# Tuning a helical minibinder against a putative pre-16S rRNA nuclease

The target, a bacterial putative pre-16S rRNA nuclease: MKKTTKTSSHIFIGFDFGLKRIGVAIGQTITKHARPLDTIKAKSGIPDWNALTKIINKWLPDALIVGIPLHMDGTDQTISHHARQFAKSLHKRYQLPVYETDERLTTKDARERLFAQGGYQALQDGQVDRVAAQLILQNWLAAKSDKNN

The starting binder, 89 residues long: MNKKELKELIKEFFKLLEYFLNKRIKKYEKTGSKDPKEFKKDLQETGEKLLLDLLELIEDPELKKEIKKASNKLIDKAVKEFKKRLKKQ

A model of the two together, with the target as the first chain:
């Protein structure tokens, strides 16, 4: 049996999907750390593809992570379907592996962390989205590593 | 994190950075701008963001300084390699 398929030197971009805004974060497997990167405008879940392509070309990620905003009971809601469609579009357009992950608790955590740092001003549009993307990616990176033992 | 684990983490980070820089060189050769100034700026920006994640795990300020210097050397080497490849075209 092969040990874990963990490869050193992987760069990932994570997304907090929204119908009007999509948060973007960058992360790496070595540090298991993610940072907020940008927020992309969207119209009914259709991202500004030009802006997104610039980010992909700048970072050349090895894979992409999309948070799926589920109901708290784990079932899909309307926006969940848009998020899954976004994930499919990412794969088709960029020919990169795309992973979907549960984000039910990540957005709440992002708002709590930002509020603790700077109150209601820190919750302004775009900042929450980027931190949510960071947490989505960071949680995914941590879970991937934990399977290695 | 113990000293052995930190040393391995730093070693693996520089492998990742080298992988990333080489990937960027190949991308620019095929489809990107041939402007070395834009390439250098782009490498520095992206490399610095990746480096920040490592530096946050390191408490020793002298070690941080040493790693930052080594990272900058690697980025400069990548820029020189890119310029050499452009002249051969």
């Amino acid at each position: 049996m092969k040990k874990t398929t963990k490869t050193s030197s992987h760069i990932f971009i994570g997304f907090d999907f929204g119908l009007k805004r999509i948060g973007v974060a960058i992360g790496q497997t070595i540090t298991k750390h993610a940072r907020p990167l940008d927020t992309i405008k969207a119209k009914s879940g259709i991202p500004d593809w030009n802006a997104l392509t610039k980010i992909i070309n700048k970072w050349l990620p090895d894979a992409l992570i999309v948070g799926i905003p589920l109901h708290m009971d784990g079932t899909d809601q309307t926006i969940s379907h848009h998020a899954r469609q976004f994930a499919k579009s990412l794969h088709k357009r960029y020919q990169l592996p795309v992973y979907e992950t549960d984000e039910r608790l990540t957005t709440k955590d992002a708002r709590e962390r930002l509020f603790a740092q700077g109150g209601y001003q820190a919750l302004q549009d775009g900042q929450v989205d980027r931190v949510a993307a960071q947490l989505i990616l960071q949680n995914w990176l941590a879970a991937k590593s934990d399977k290695n033992n | 994190m113990n000293k052995k684990e930190l040393k391995e983490l730093i070693k693996e980070f520089f492998k990742l950075l080298e992988y990333f820089l080489n990937k960027r060189i190949k991308k620019y050769e095929k489809t990107g701008s041939k402007d070395p100034k834009e390439f250098k700026k782009d490498l520095q920006e992206t490399g610095e963001k990746l480096l920040l994640d490592l530096l946050e795990l390191i408490e020793d300020p002298e070690l941080k300084k040493e790693i930052k210097k080594a990272s900058n050397k690697l980025i400069d080497k990548a820029v020189k390699e890119f310029k050499k490849r452009l002249k051969k075209q």

The binder's first helix runs past the target's Ile30, Ile11, Leu60 and Asp62. Its second meets the target's Lys58, Trp59 and a stretch from Thr31 to Leu37 that includes Arg35. Every structure and binding effect here comes from computation, not experiment.

## L9Y/E12Y/E45Y/E56Q

Binder Leu9 and Glu12 rest against target Ile30, while Glu45 and Glu56 form salt bridges with target Lys58 and Arg35. The design is predicted to bind far more weakly. No reliable pose emerges; lost charge pairs and added bulk are both plausible causes.

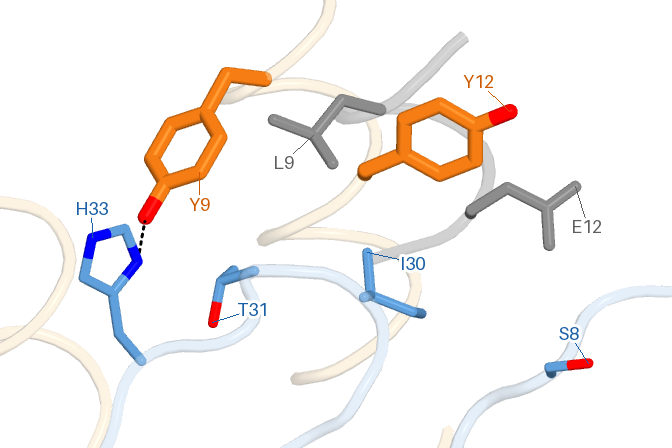
E12Y and L9Y near target Ile30 and Thr31, with old side chains gray, new ones orange and target residues blue. Here and below, any dashes link polar atoms that lie close in one sampled model; a bond that most other predictions lack is treated as absent in the text.

## F13N/Y19F/K27R/L54F

Binder Tyr19 hydrogen-bonds to target Asp62, and Lys27 lies against target Asn57 and Leu60. Binder Phe13 and Leu54 only graze the site. These swaps are computed to be strongly unfavorable, leaving the pose uncertain. Removing Tyr19's hydroxyl may contribute.

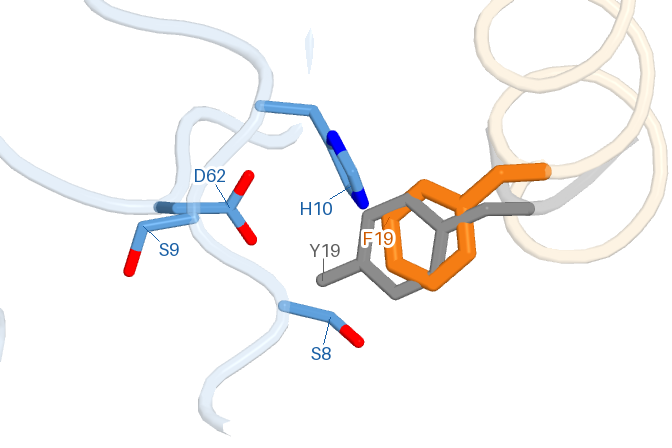
Y19F near target His10 and Asp62.

## L50V/L54I/L57W

Binder Leu50 touches target Trp59 and bonds to Gln28 through its backbone; Leu57 and, faintly, Leu54 meet target Thr31. Predicted binding is much weaker. The backbone bond disappears and binder Leu52 and Asp53 lose some packing, perhaps because valine and isoleucine, branched near the backbone, suit a helix less well.

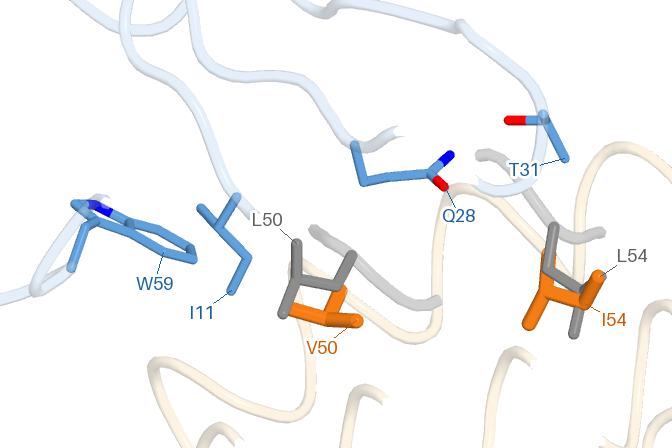
L50V and L54I near target Gln28, Thr31 and Trp59.

## E12L/R24Q/D53N

Binder Glu12 touches target Ile30, Arg24 bonds to the backbone of target Lys58, and Asp53 pairs with target Arg35. The combination is computed to be very unfavorable. Binder Gln24 keeps its bond and Asn53 makes new ones, but the salt bridge is gone and Leu12 hardly reaches the target. Extra hydrogen bonds apparently don't compensate.

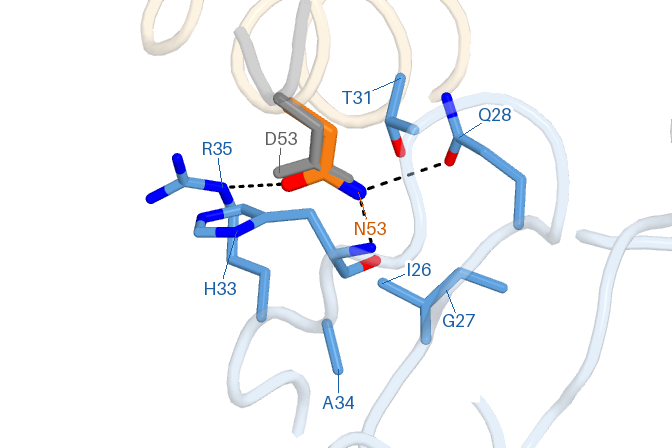
D53N among target Gln28, His33 and Arg35.

## E45R/D53R/L54F

Binder Glu45 and Asp53 pair with target Lys58 and Arg35, while Leu54 skims target Thr31. This design is predicted to bind far more weakly, with no dependable pose. Both arginines would face positive charges, so repulsion is a likely cause.

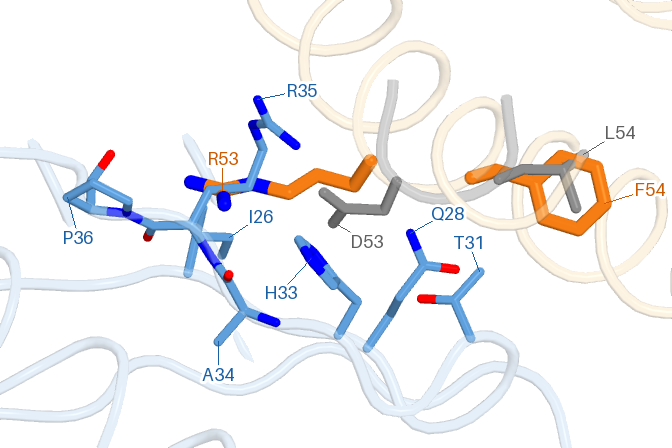
D53R and L54F, laid onto the earlier design's pose, near target Thr31 and Arg35.

## F20H/R24Y/E45L/L50Y

Binder Phe20 and Leu50 both cover target Trp59, while Arg24 and Glu45 engage target Lys58. The set is computed to be unfavorable. Binder Tyr50 adds target Ile11 and Ile26, and Tyr24 preserves the old contacts, but His20 leaves Trp59 and Leu45 makes no salt bridge. A polar histidine may suit this greasy patch poorly.

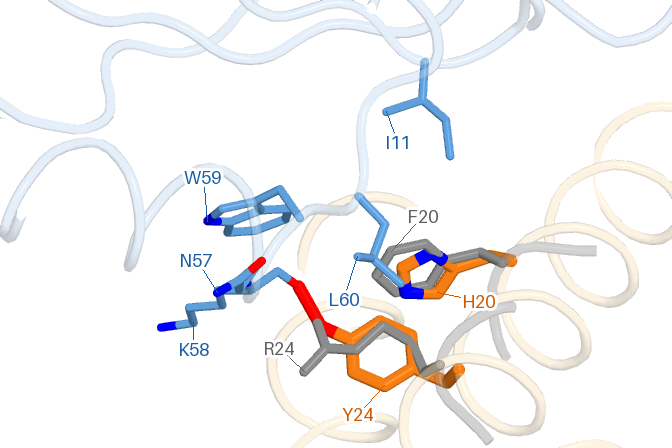
R24Y and F20H near target Ile11, Lys58, Trp59 and Leu60.

## K27Y/D53S/L57M

Binder Lys27 lies on target Asn57 and Leu60, Asp53 pairs with target Arg35, and Leu57 touches target Thr31. The design is predicted to bind more tightly and becomes the running best, carrying all three swaps forward.

Binder Tyr27 keeps the same partners, Met57 extends to target His33, and Ser53 gives up the salt bridge. Binder Phe13 now settles on target Ile30 and Thr31, and Tyr19 on target His10. A small serine beside a flexible methionine may let the helices seat better, though no swap is tested alone.

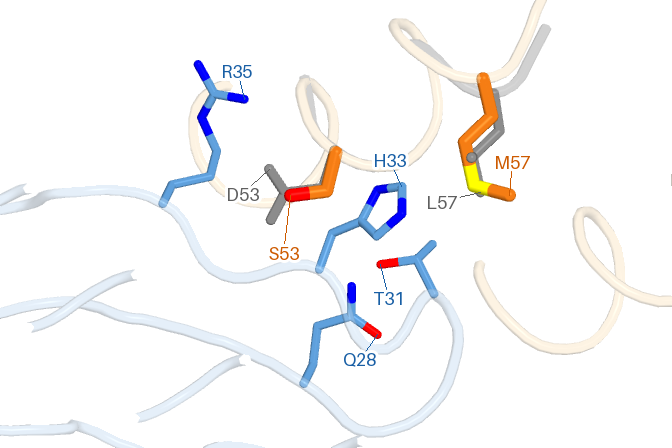
D53S and L57M near target Thr31, His33 and Arg35.

## L16K/Y19Q/F20Y/L50N

Binder Leu16, Tyr19, Phe20 and Leu50 together cover target Ile11, Ile30 and Trp59. Against the new running best, predicted binding is far weaker, and no convincing pose remains. Every swap adds polarity, probably a poor match for this hydrophobic surface.

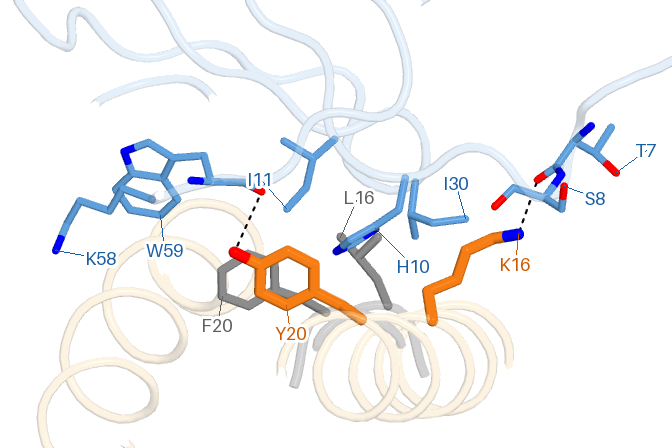
L16K and F20Y near target Ile11, Ile30 and Trp59.

## L9G/E12A/K15D/E56N

Binder Leu9 and Glu12 flank target Ile30, Glu56 pairs with target Arg35, and Lys15 has no lasting partner. The swaps are computed to be highly unfavorable, and the pose is unresolved. Smaller side chains likely uncover Ile30, and glycine may loosen the helix.

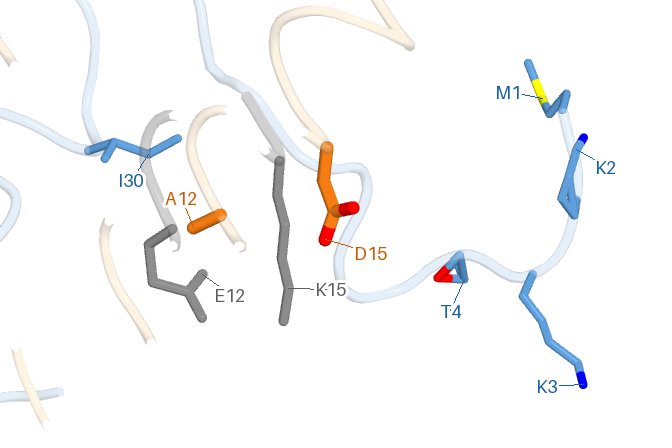
E12A and K15D with target Ile30 and Met1 through Thr4.

## Y19T/K49M/S53H

Binder Tyr19 bonds to target Asp62, Lys49 bonds to the backbone of target Pro36, and Ser53 sits loosely near target Arg35. The design is predicted to bind much more weakly. Binder His53 makes broad contact, but Thr19 and Met49 lose those bonds, and Phe13 leaves target Ile30 and Thr31. Filling one spot may displace the neighboring helix.

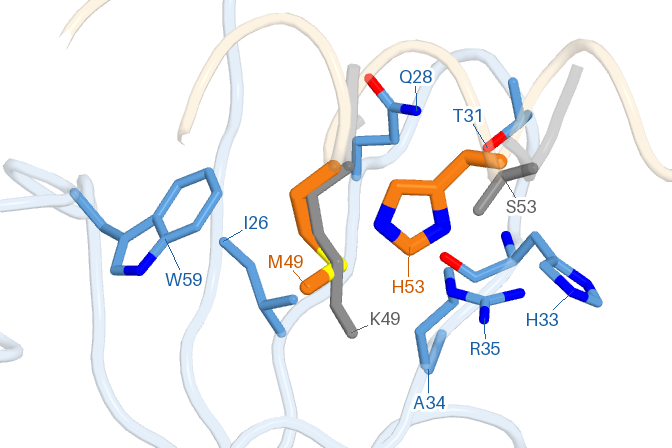
S53H and K49M near target Ile26, His33, Arg35 and Trp59.

## E12Y/E45R/L52A

Binder Glu12 touches target Ile30, Glu45 pairs with target Lys58, and Leu52 leans on target Arg35. The result is computed to be strongly unfavorable. Binder Tyr12 keeps its contact, but Arg45 finds no partner and Ala52 scarcely reaches Arg35. Lost packing and a positive charge near Lys58 could both matter.

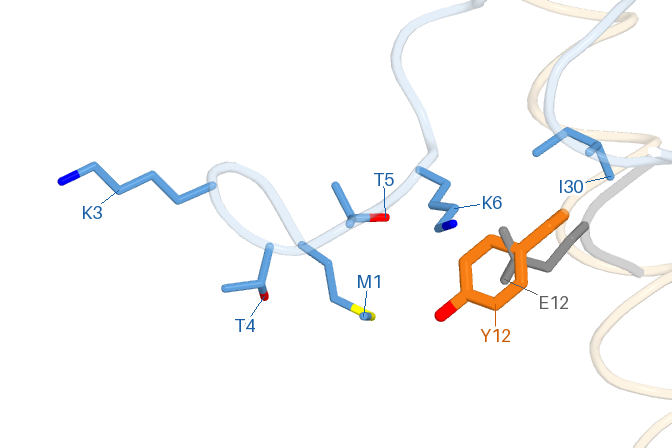
E12Y with target Ile30 and residues at the target's N-terminus.

## E12D/E18P/D42E/K49F

Binder Glu12 meets target Ile30, Asp42 pairs with target Lys58, and Lys49 bonds to target Pro36; Glu18 has no steady partner. Predicted binding is weaker. Binder Phe49 spreads over target Ile26, Arg35, Leu37 and Trp59 but lacks the hydrogen bond, and Glu42 loses the salt bridge. Proline may also distort the first helix, where Phe13 loses its contacts.

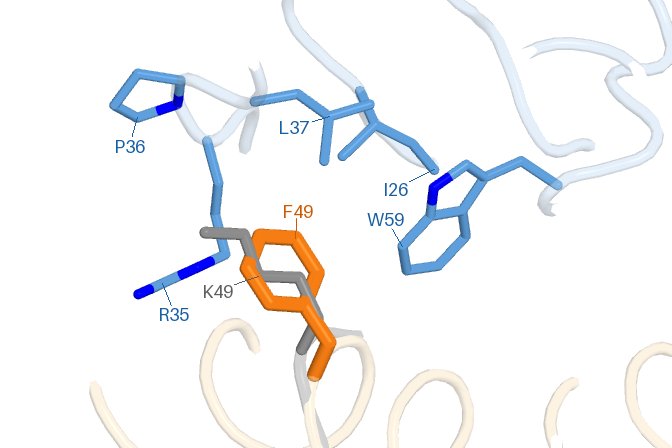
K49F among target Ile26, Arg35, Leu37 and Trp59.

## E12D/E18S/E56N

Binder Glu12 rests on target Ile30 and Glu56 pairs with target Arg35, while Glu18 makes no regular contact. These swaps are computed to be unfavorable. Binder Asp12 still reaches Ile30, but Phe13 slips off it. Short, neutral Asn56 only brushes Arg35, a plausible part of the cost.

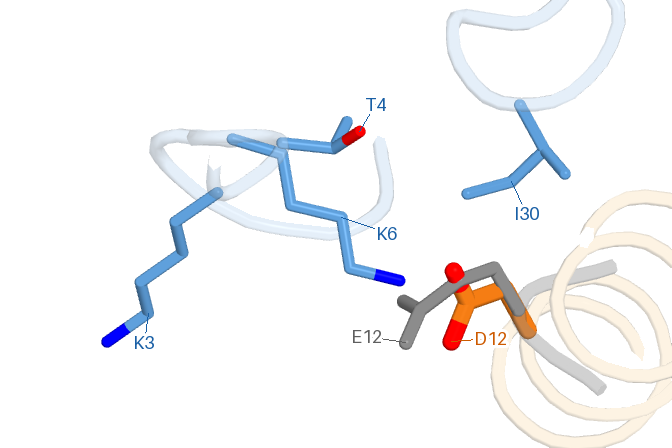
E12D near target Lys3, Lys6 and Ile30.

## T46V/L50M/S53D/M57N

Binder Thr46 and Leu50 lie against target Trp59, Met57 covers target Thr31 and His33, and Ser53 is loosely engaged. The design is predicted to bind far more weakly. Binder Val46 holds its contacts and Asp53 regains the salt bridge to target Arg35, but Met50 and Asn57 make only glancing contact. The lost packing seems to outweigh the charge pair.

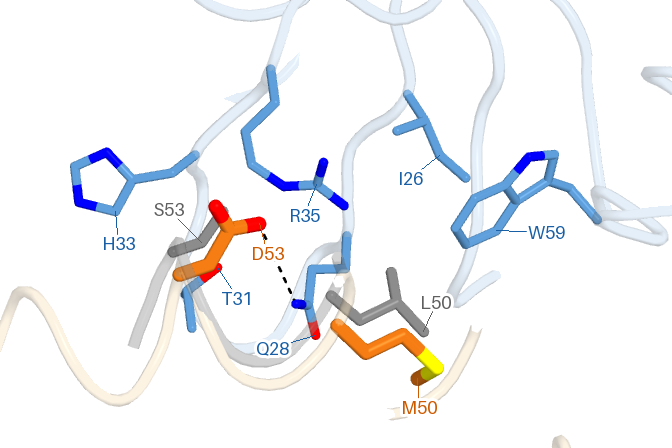
S53D and L50M near target Gln28, Arg35 and Trp59.

## E12D/Y19N/S53D

Binder Glu12 touches target Ile30, Tyr19 spans target His10, Ile11 and Asp62, and Ser53 skims target Arg35. The trio is computed to be unfavorable. Binder Asp53 again forms its salt bridge, yet Asp12, Phe13 and Asn19 all lose contact to some degree. Asparagine is probably too short to replace the tyrosine.

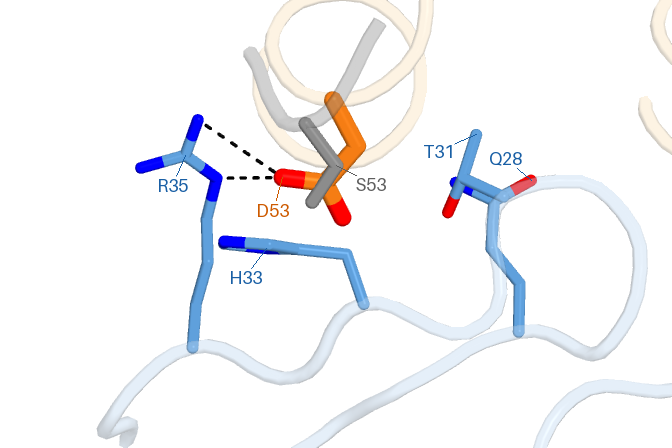
S53D near target Thr31, His33 and Arg35.

## L9K/Y19N/K68E

Binder Leu9 sits on target Ile30 and Tyr19 bonds to target Asp62; Lys68, in the binder's third helix, has no steady contact. Predicted binding is much weaker. Binder Lys9 adds a bond to Ile30's backbone, but Asn19 disengages and Lys23 loses its bond to target Leu60. This again suggests that Tyr19 helps hold the first helix in place.

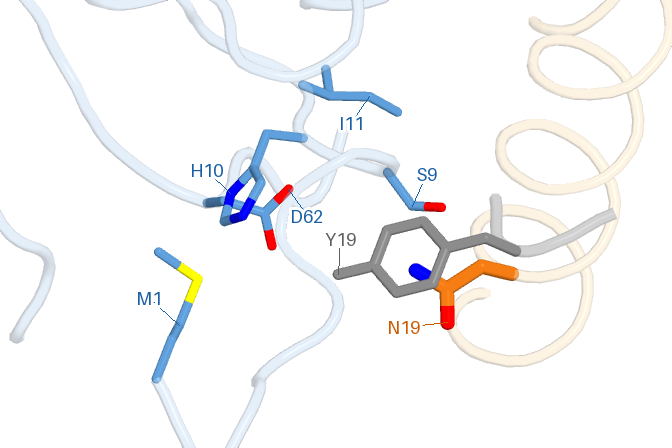
Y19N near target His10, Ile11 and Asp62.

## F13M/R24K/E45D/K49Y

Binder Phe13 covers target Gln28, Ile30 and Thr31, while Arg24 and Glu45 engage target Lys58. Binder Lys49 bonds to target Pro36, close to the like charge of Arg35. This design is predicted to bind more tightly, and its four swaps join the running best.

Binder Tyr49 lies across target Ile26, Arg35, Leu37 and Trp59 and keeps the bond to Pro36's backbone. Met13 and Lys24 retain part of their predecessors' contacts, while Asp45 loses the salt bridge. Tyrosine plausibly helps by removing repulsion and packing as phenylalanine did, with a hydroxyl available for bonding, but its effect isn't isolated.

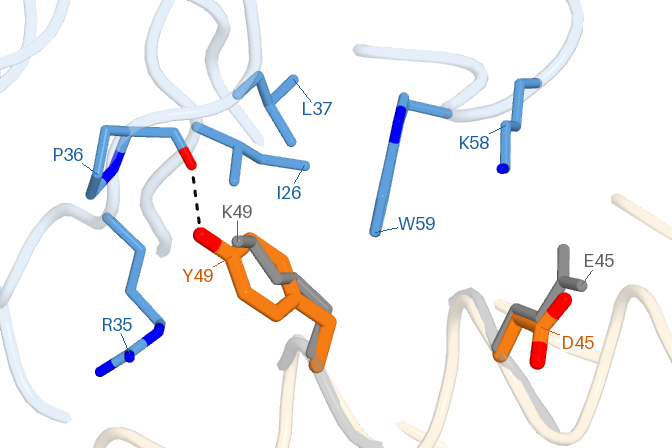
K49Y and E45D near target Ile26, Pro36, Lys58 and Trp59.

## L9Q/T46A/S53D/L54N

Binder Leu9 touches target Ile30, Thr46 meets target Lys58 and Trp59, and Ser53 and, lightly, Leu54 contact target Thr31. The swaps are computed to be very unfavorable. Binder Ala46 keeps its partners, Asp53 pairs with target Arg35, and Asn54 bonds to target Gln28. However, Gln9 and Met13 pull back from Ile30, so polar gains again seem not to repay lost packing.

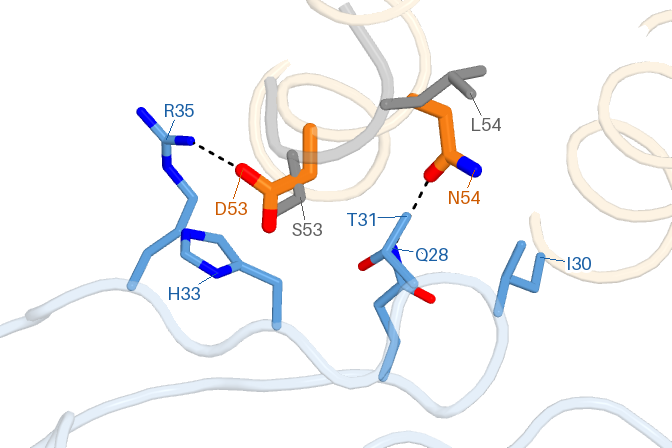
S53D and L54N near target Gln28, Thr31 and Arg35.

## What this target wants

The best design overall carries F13M/R24K/K27Y/E45D/K49Y/D53S/L57M: MNKKELKELIKEMFKLLEYFLNKKIKYYEKTGSKDPKEFKKDLQDTGEYLLLSLLEMIEDPELKKEIKKASNKLIDKAVKEFKKRLKKQ

It is predicted to bind far more tightly than the start, with a confidently modelled interface.

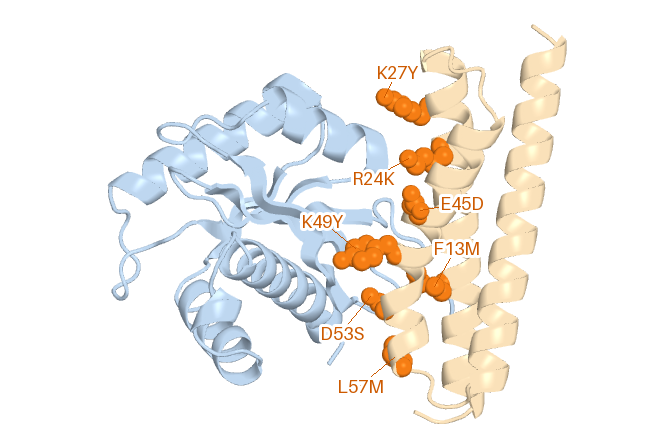
The final complex, with the target pale blue, the binder pale orange and side chains that differ from the start as orange spheres.

Because swaps always come in groups, preferences at single positions remain inferences. The predictions favor hydrophobic coverage: binder Leu9, Met13 and Leu16 around target Ile30, and binder Phe20 and Leu50 against target Trp59, with Thr46 alongside. They also favor tyrosines that both pack and hydrogen-bond, with binder Tyr19 at target Asp62, Tyr27 at target Asn57 and Tyr49 at target Pro36.

Near the target's Thr31 and His33, the favored binder pairing is a small Ser53 with a flexible Met57. Around the edges, binder Lys23 and Glu56 supply opposite charges for target Asp62 and Arg35, while Lys24 bonds to the backbone of target Lys58.

The predictions argue against shortening binder Tyr19, making the hydrophobic face polar, or pointing positive charges at target Arg35 and Lys58. Above all, they disfavor giving up packing for an extra salt bridge or hydrogen bond.